Engineer: One glutamate stands out on this patch of the Microbacterium DNA cytosine methyltransferase: it sits on a helix among greasy neighbors, and a binder has to satisfy both. Here are the two chains.
Target sequence: MRVLNAYAGIGGNRHLWPDDWKVTAVEWNARVAAEYQTRYPNDTVVVADAHQYVLDHAHEFDAIWTSPPCPTHSRINNTRKVKPTPDPSLWEQITFLRELGLPFVVENVHTYYEPPTLPDLVTERHYYWTNRPPTLVTTHWTPAKLGRRHETADELADNYGLPRLAPGSVPDRRLAMRNAVLPGEGLEIALAAFIGVGVPS
Starting binder: MDNFDPDEAAEQWREIVRKEETTDDPEVLEIIRRFKQVQKEIAEAFKAGDEERKQELRQKRQEIYEEFEEATA

A model of the two together, with the target as the first chain:
């Protein structure tokens, strides 16, 4: 099965995916892409604009996971620009993938911007839009491990069950870890959306 | 009127992928190739903002899926 992992980051969502999935990861930051490749040496890694890559290449894949930023990083009230050149929006990715009719997951960290449609699934740290959510996600972050203020990048990695980030490997190690999906959550959601585990046909 | 259901379309795609991984039947593989080609054309019509073309292509995709069901029955 060919899986696209767009806006891949350090791959928390991908960490437990089956080895027989042929994963292509897209990450615009070349240092983050190199870290991803180190963690998942058998994945194909593309340094590119992930929104445009999804629009141009999604039809080449069997299933799509994408993690776009919240619509345009909330620049409307705090920007010097009256007419920004917005990055691809969360809404456009949801709309495109629904109309294409592929198995998909669109993931966002809990955002304060109101999306055009309600999430299909909400976990402790993430919203999801998908064409087949699981009935229940059994992997969850304990309240003490949510670590909003004081956990180091290494503590977050250990709590997530992810490899630690070496100093200088990525621009912001703590942010990269805080934004990662818990590996078990990423597996449960991908199995439901891409395979249909626990959903009768 | 367009009766497009994204969830049903995704289920059809899962069936296409599942069959592609298990079949050696050249007739079925050719139907699957045609199905994937229409998916590419739908993506192109979306990027162009061509709503009429998208609706035509979704109808074509459904017809190809019906051929797939018949060939794999």
């Amino acid at each position: 099965m060919r899986v696209l992992n767009a806006y891949a980051g350090i791959g928390g969502n991908r960490h437990l995916w089956p080895d027989d999935w042929k994963v292509t990861a897209v990450e615009w930051n070349a240092r983050v892409a190199a870290e991803y490749q180190t963690r998942y040496p058998n994945d194909t890694v593309v340094v590119a604009d992930a929104h445009q890559y999804v629009l141009d290449h999604a039809h080449e894949f069997d299933a799509i996971w994408t993690s776009p930023p919240c619509p345009t990083h909330s620049r409307i009230n705090n920007t010097r620009k009256v007419k920004p050149t917005p990055d691809p929006s969360l809404w456009e990715q949801i709309t495109f993938l629904r109309e294409l009719g592929l198995p998909f997951v669109v993931e966002n960290v809990h955002t304060y911007y109101e999306p055009p449609t309600l999430p299909d699934l909400v976990t402790e740290r993430h919203y999801y839009w998908t064409n087949r959510p699981p009935t229940l996600v059994t992997t969850h972050w304990t309240p003490a491990k949510l670590g909003r203020r004081h956990e180091t990048a290494d503590e977050l990695a250990d709590n997530y069950g992810l490899p630690r980030l070496a100093p200088g490997s990525v621009p912001d190690r703590r942010l990269a870890m805080r934004n990662a999906v818990l590996p078990g959550e990423g597996l449960e959601i991908a199995l439901a959306a891409f395979i249909g585990v626990g959903v009768p046909s | 009127m367009d009766n497009f259901d994204p969830d049903e379309a995704a289920e059809q795609w899962r069936e296409i992928v599942r069959k592609e991984e298990t079949t050696d039947d050249p007739e079925v593989l050719e139907i699957i190739r045609r199905f994937k080609q229409v998916q590419k054309e739908i993506a192109e019509a979306f990027k162009a903002g061509d709503e009429e073309r998208k609706q035509e292509l979704r109808q074509k995709r459904q017809e190809i899926y019906e051929e797939f069901e018949e060939a794999t029955a």
The glutamate is E99. How does the starting design treat it?

Analyst: Binder F4 and F46 pack on it, and K54 forms a salt bridge with it. Nearby, binder A43 covers target F96, while I42 and Q39 meet L100. Binder helix 1 runs along the target's G101-P103 loop, with D62 and the N131-R132 loop also in reach. The structures here are predicted, and the outcomes are computed from their interfaces; nothing is measured.

Engineer: Take F46Y, in helix 2 of the binder.

Analyst: This variant scores above the baseline. F46 packs on target E92, T95, F96 and E99; Y46 keeps only F96 and E99. Elsewhere, R14 gains packing on F194, V17 on M1, and K36 a salt bridge with D62. Tyrosine probably suits this spot because it keeps an aromatic ring for F96 while adding a polar group near charged E99. The mutation is carried forward.

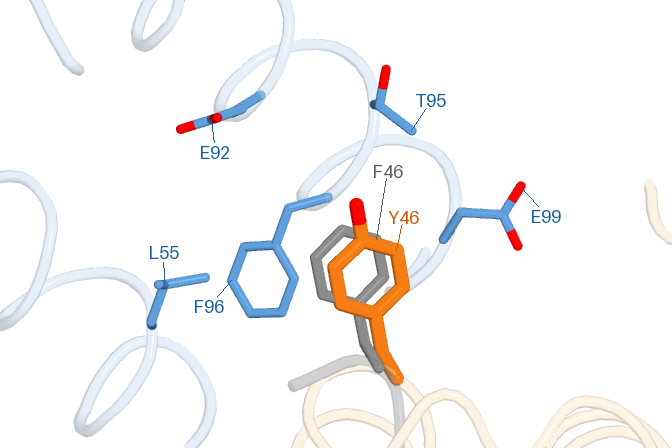
Close-up of F46Y with target residues L55, E92, T95, F96 and E99 in blue, the old side chain in gray and the new one in orange. Here and below, any dashes link polar atoms that lie close in one sampled model; the text counts only contacts that most of the models share.

Engineer: With Y46 in the baseline, what about I42L plus K47A, both in helix 2?

Analyst: A large predicted loss, so the baseline stands. L42 grazes E99 and L100 just as I42 does. K47, however, packs on L55 and forms a salt bridge with D56, and A47 holds no lasting contact. The missing charge pair is the likelier cause, though the two mutations are not separated.

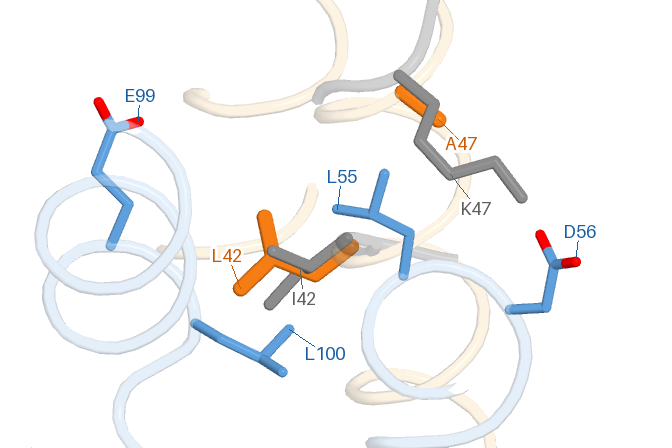
Close-up of I42L and K47A, with target residues L55, D56, E99 and L100.

Engineer: And K54S with R58M, in helix 3?

Analyst: Predicted affinity decreases sharply, and the pair is dropped. In the baseline, K54 and R58 both form salt bridges with E99, and R58's side chain also hydrogen-bonds to its backbone. The variant has no reliably predicted placement, so its new contacts can't be read. Neither serine nor methionine carries a charge to offer E99, which may be why.

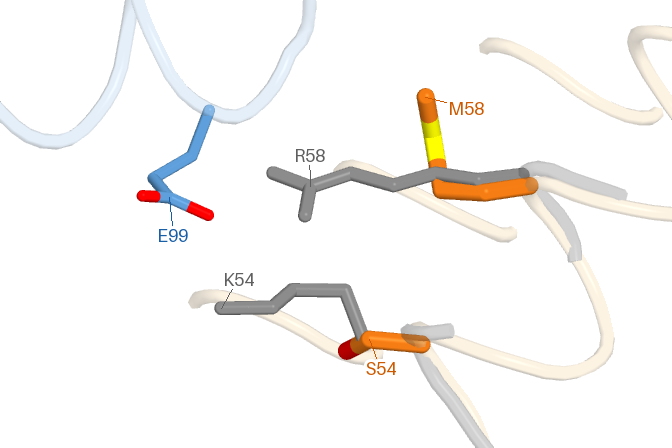
Close-up of K54S and R58M laid onto the earlier design's pose, with target residue E99.

Engineer: Then K54P, alone?

Analyst: It is computed to be strongly unfavorable, and K54 stays. P54 loses the salt bridge with E99 and finds no steady partner. The binder also shifts: A10 stops packing on N131, R14 loses its hydrogen bond there, and V17 leaves M1. Proline fits poorly inside a helix, so lost charge and a disturbed helix may both contribute.

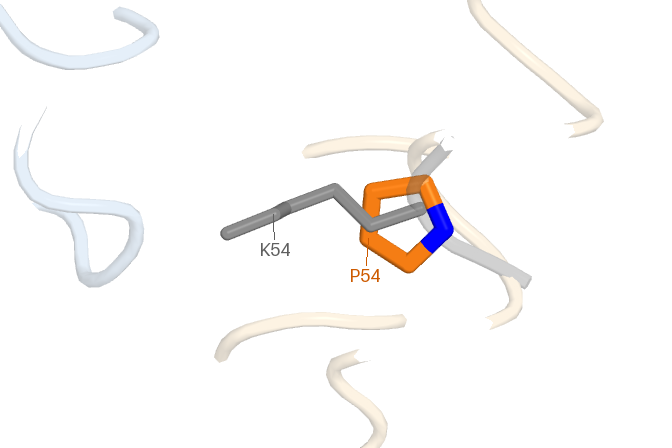
Close-up of K54P with the old binder laid onto the new pose; no target residue is close enough to be drawn.

Engineer: D7N in helix 1 together with A43E in helix 2?

Analyst: The variant scores far below the baseline and is not kept. D7 only brushes N131, whereas A43 packs on F96. The prediction doesn't settle on a trustworthy arrangement, so neither replacement's contacts are known. A plausible reason is that E43 puts a larger, charged side chain against an aromatic surface.

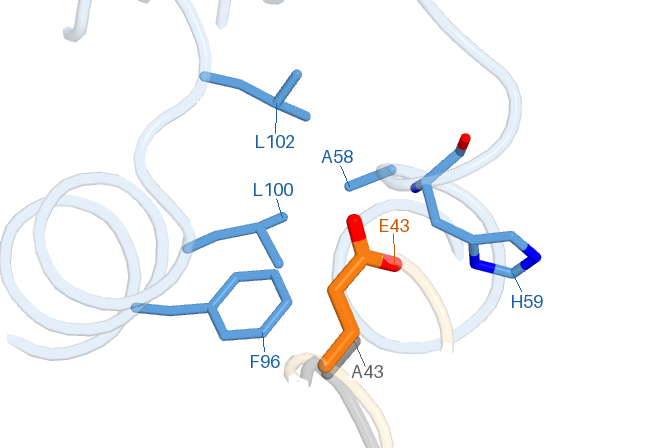
Close-up of A43E laid onto the earlier design's pose, with target residues A58, H59, F96, L100 and L102.

Engineer: A9F and E11I, both in helix 1?

Analyst: Again a large predicted loss, leaving the baseline unchanged. A9 is a small residue packed on G101; E11 has no steady contact in this comparison, though the starting model pairs it with R132. The variant's pose is too uncertain to interpret. Phenylalanine may simply be too bulky beside G101, but I11 can't be ruled out as the cause.

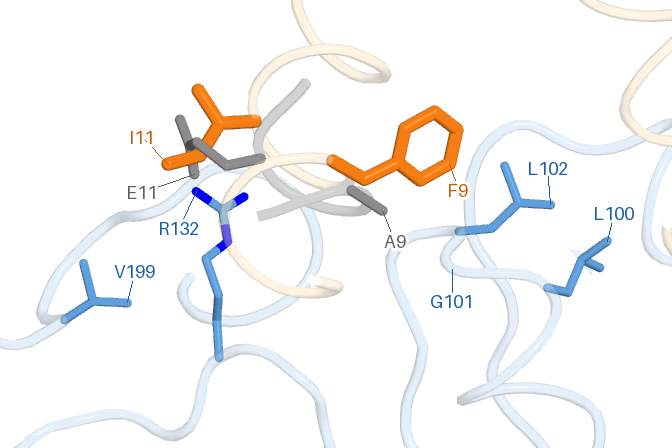
Close-up of A9F and E11I, with target residues L100, G101, L102, R132 and V199.

Engineer: D7R with K54E, then?

Analyst: Far below the baseline, by prediction, so both original residues remain. D7 touches N131 lightly, and K54 holds its salt bridge with E99. No dependable pose emerges for the variant. E54 would bring a negative charge toward E99, a likely source of repulsion, while the share due to R7 is unknown.

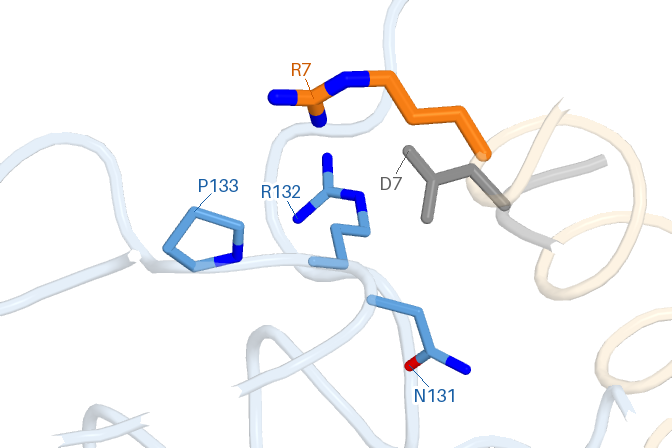
Close-up of D7R laid onto the earlier design's pose, with target residues N131, R132 and P133.

Engineer: What does D7H do by itself?

Analyst: It is computed to be highly unfavorable, and D7 is retained. The local contacts don't explain this: H7 brushes N131 much as D7 does. Farther along helix 1, V17 loses its packing on M1 and R18 its side-chain hydrogen bond to the backbone of I195, but why a change at position 7 would cause that is unclear.

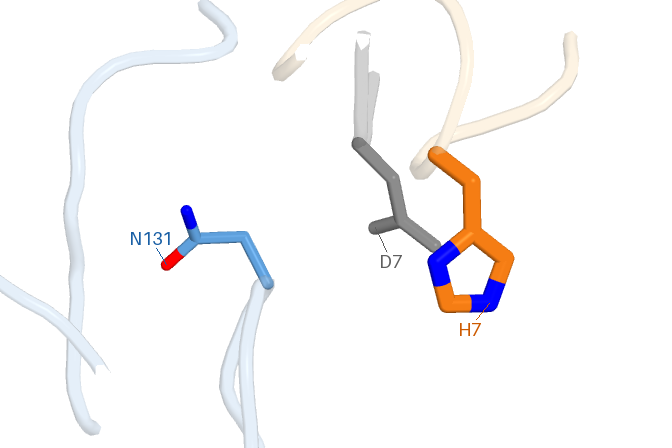
Close-up of D7H, with target residue N131.

Engineer: F4Y in the leading loop, plus R14T in helix 1?

Analyst: Predicted affinity falls a long way, and neither mutation is adopted. F4 packs on E99. R14 packs on P103, R132 and F194, and hydrogen-bonds to N131 and to the backbone of A193. The variant's placement is unreliable, so what Y4 and T14 touch is unknown. T14 is much shorter than arginine and may reach less, but the pair leaves the blame unassigned.

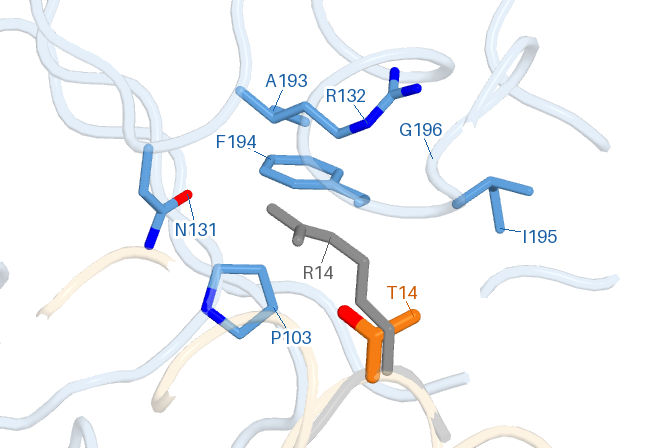
Close-up of R14T laid onto the earlier design's pose, with target residues P103, N131, R132, A193, F194, I195 and G196.

Engineer: V17K, in the middle of helix 1?

Analyst: This one shows a predicted loss, plain but not among the largest, and V17 stays. K17 gains a salt bridge with D62 and still packs on it, but gives up M1. R14 also loses F194, and E21 its hydrogen bond to the backbone of M1, while R61 gains one to the backbone of L100. The new charge pair apparently doesn't repay the lost nonpolar contact.

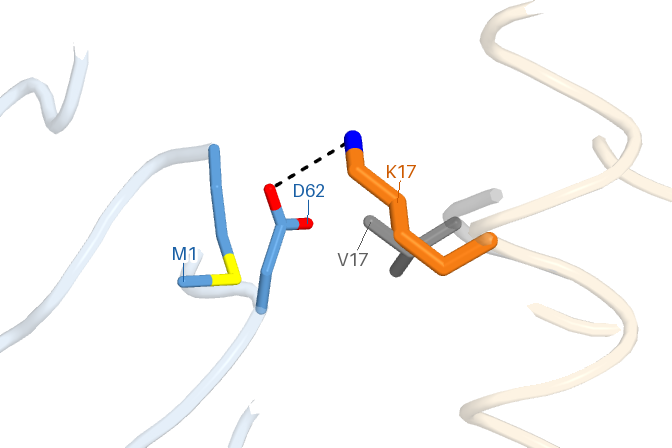
Close-up of V17K, with target residues M1 and D62.

Engineer: W13T in helix 1, with Q37E in helix 2?

Analyst: The pair scores above the baseline and becomes part of it. W13 packs on D62, L102 and P103 and hydrogen-bonds to the backbone of D62. T13 keeps P103 and hydrogen-bonds to the backbone of G101 instead. Position 37 has no steady target contact before or after. Some packing disappears nearby, from A9, A10 and Q39, so the contacts don't account for the gain, and the pair doesn't show which mutation earns it.

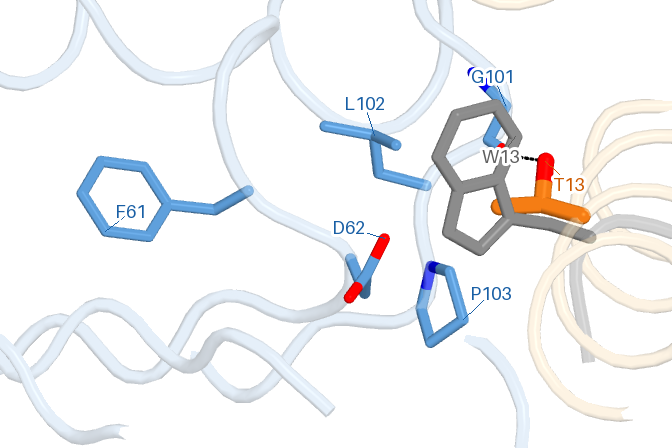
Close-up of W13T, with target residues F61, D62, G101, L102 and P103.

Engineer: On that new baseline, E20Q and K40R?

Analyst: Essentially no change, so the baseline is left as it is. E20 sits near D62, like charge facing like; Q20 removes that clash but only skims D62. R40 packs on H59 as K40 does. Similar size and the same charge probably make lysine and arginine interchangeable here.

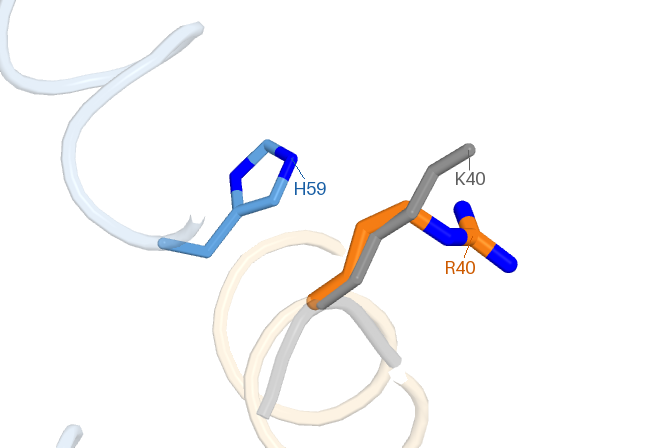
Close-up of K40R, with target residue H59.

Engineer: K36Y with A43V, both in helix 2?

Analyst: A steep predicted loss; the pair is set aside. V43 keeps F96 and adds L100, and A9, A10 and R61 gain contacts on the G101-P103 loop. Against that, Y36 loses K36's salt bridge with D62, E21 stops packing on M1, and K47 leaves L55. Losing the charge pair with D62 may outweigh the added packing, though V43 isn't tested alone.

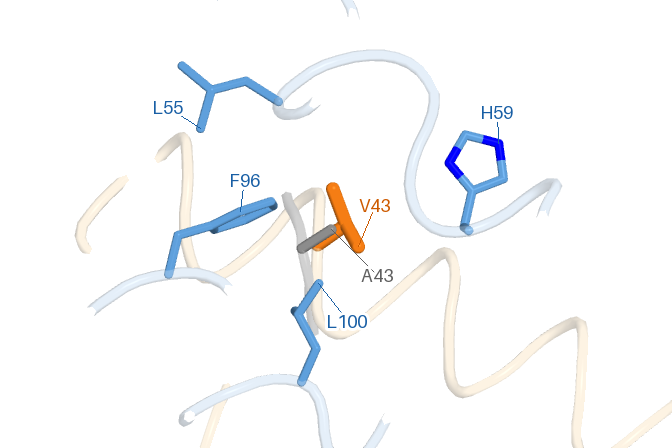
Close-up of A43V, with target residues L55, H59, F96 and L100.

Engineer: E11R in helix 1 and K47F in helix 2?

Analyst: Computed to be very unfavorable, so E11 and K47 remain. Both give up salt bridges, E11 with R132 and K47 with D56. R11 finds no steady partner, and F47 packs on P86, P88, W91 and P116 in a different binding pose. R11 would share R132's charge, a probable handicap, but the two effects can't be separated.

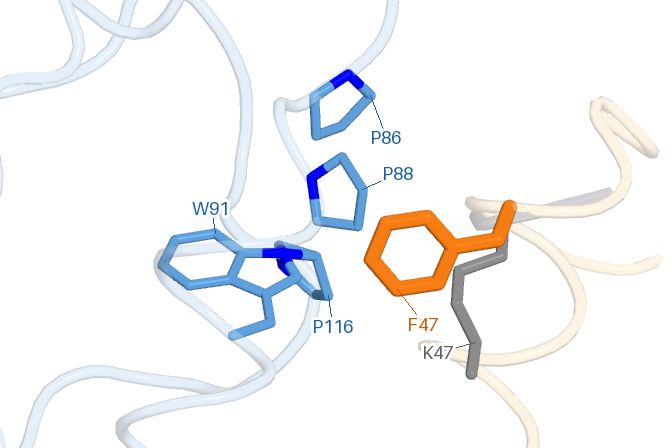
Close-up of K47F with the old binder laid onto the new pose, and target residues P86, P88, W91 and P116.

Engineer: E11Q with V17Y, both in helix 1?

Analyst: The variant lands far below the baseline and goes no further. Q11 still hydrogen-bonds to R132 but, being neutral, can't form the salt bridge. Y17 packs on D62 and loses M1, which E21 also stops touching. D7 and A10 gain packing on N131 and P103, evidently not enough to compensate.

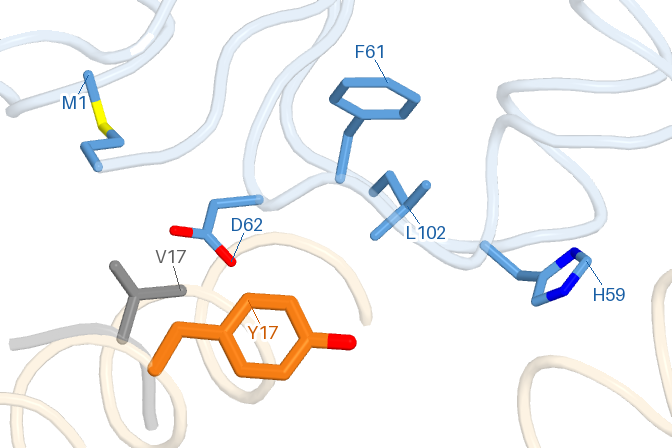
Close-up of V17Y, with target residues M1, H59, F61, D62 and L102.

Engineer: R14I in helix 1, plus Q39R in helix 2?

Analyst: Predicted affinity increases, and both mutations join the baseline. R14 packs on P103 and R132 and has hydrogen bonds to N131 and the backbone of A193, but its charge matches nearby R132. I14 packs on P103, F194 and I195. R39 trades a hydrogen bond to the backbone of L100 for ones to the backbones of H59 and F61, and packs on H59, L100 and L102. A nonpolar residue likely suits F194 and I195 better, though R39 may deserve part of the gain.

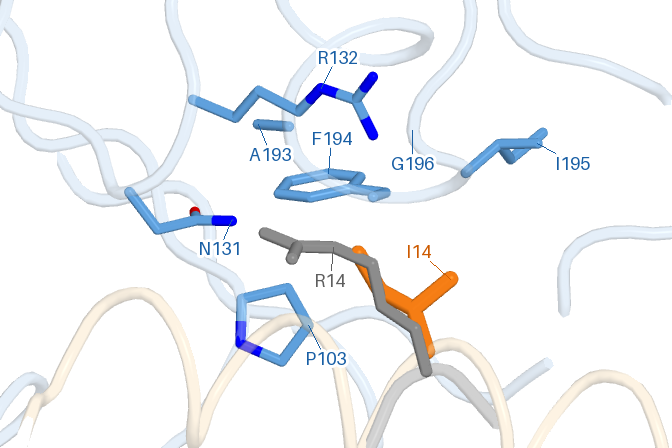
Close-up of R14I, with target residues P103, N131, R132, A193, F194, I195 and G196.

Engineer: And A10G with V17I, in helix 1?

Analyst: A large predicted loss, so the baseline is kept. A10 packs on P103 and N131; G10, lacking a side chain, merely skims the G101-P103 loop. I17 holds D62 but not M1. Both changes cost contact, and the result doesn't divide the blame.

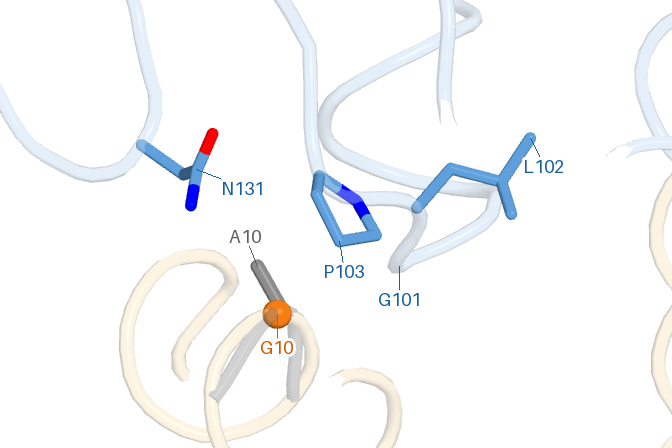
Close-up of A10G, with target residues G101, L102, P103 and N131.

Engineer: Which design is the overall best?

Analyst: The one carrying F46Y, W13T, Q37E, R14I and Q39R. It scores far above the start, with a confidently predicted interface.
Final binder: MDNFDPDEAAEQTIEIVRKEETTDDPEVLEIIRRFKEVRKEIAEAYKAGDEERKQELRQKRQEIYEEFEEATA

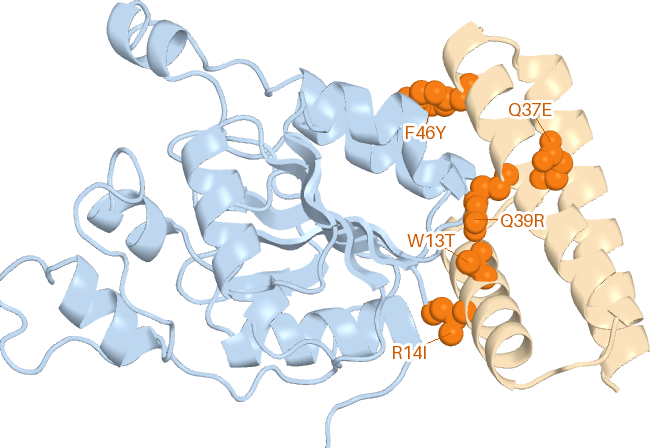
The whole final complex, with the target in pale blue, the binder in pale orange and the side chains that differ from the start as orange spheres.

Engineer: What does this target want from a binder?

Analyst: The predictions favor positive charge facing E99, from K54 and R58, and tyrosine at 46, where ring and polar group meet F96 and E99. They also favor keeping K47 for D56, K36 for D62 and E11 for R132, although most evidence there comes from paired mutations. Helix 1 does best with small A10 against P103 and N131, and with V17, since lysine, tyrosine and isoleucine all lose M1. Isoleucine at 14 and arginine at 39 succeed together, as do T13 and E37, so their separate shares remain open.

What to avoid is proline or negative charge at 54, and probably bulk at 9 or a charged residue at 43; even valine at 43 appears only in a losing pair. D7 is best left alone, for reasons the contacts don't reveal. Positions 20 and 40 tolerate the conservative swaps tried. More contact isn't automatically better here: a new salt bridge or extra packing can come with a predicted loss when it costs an established contact.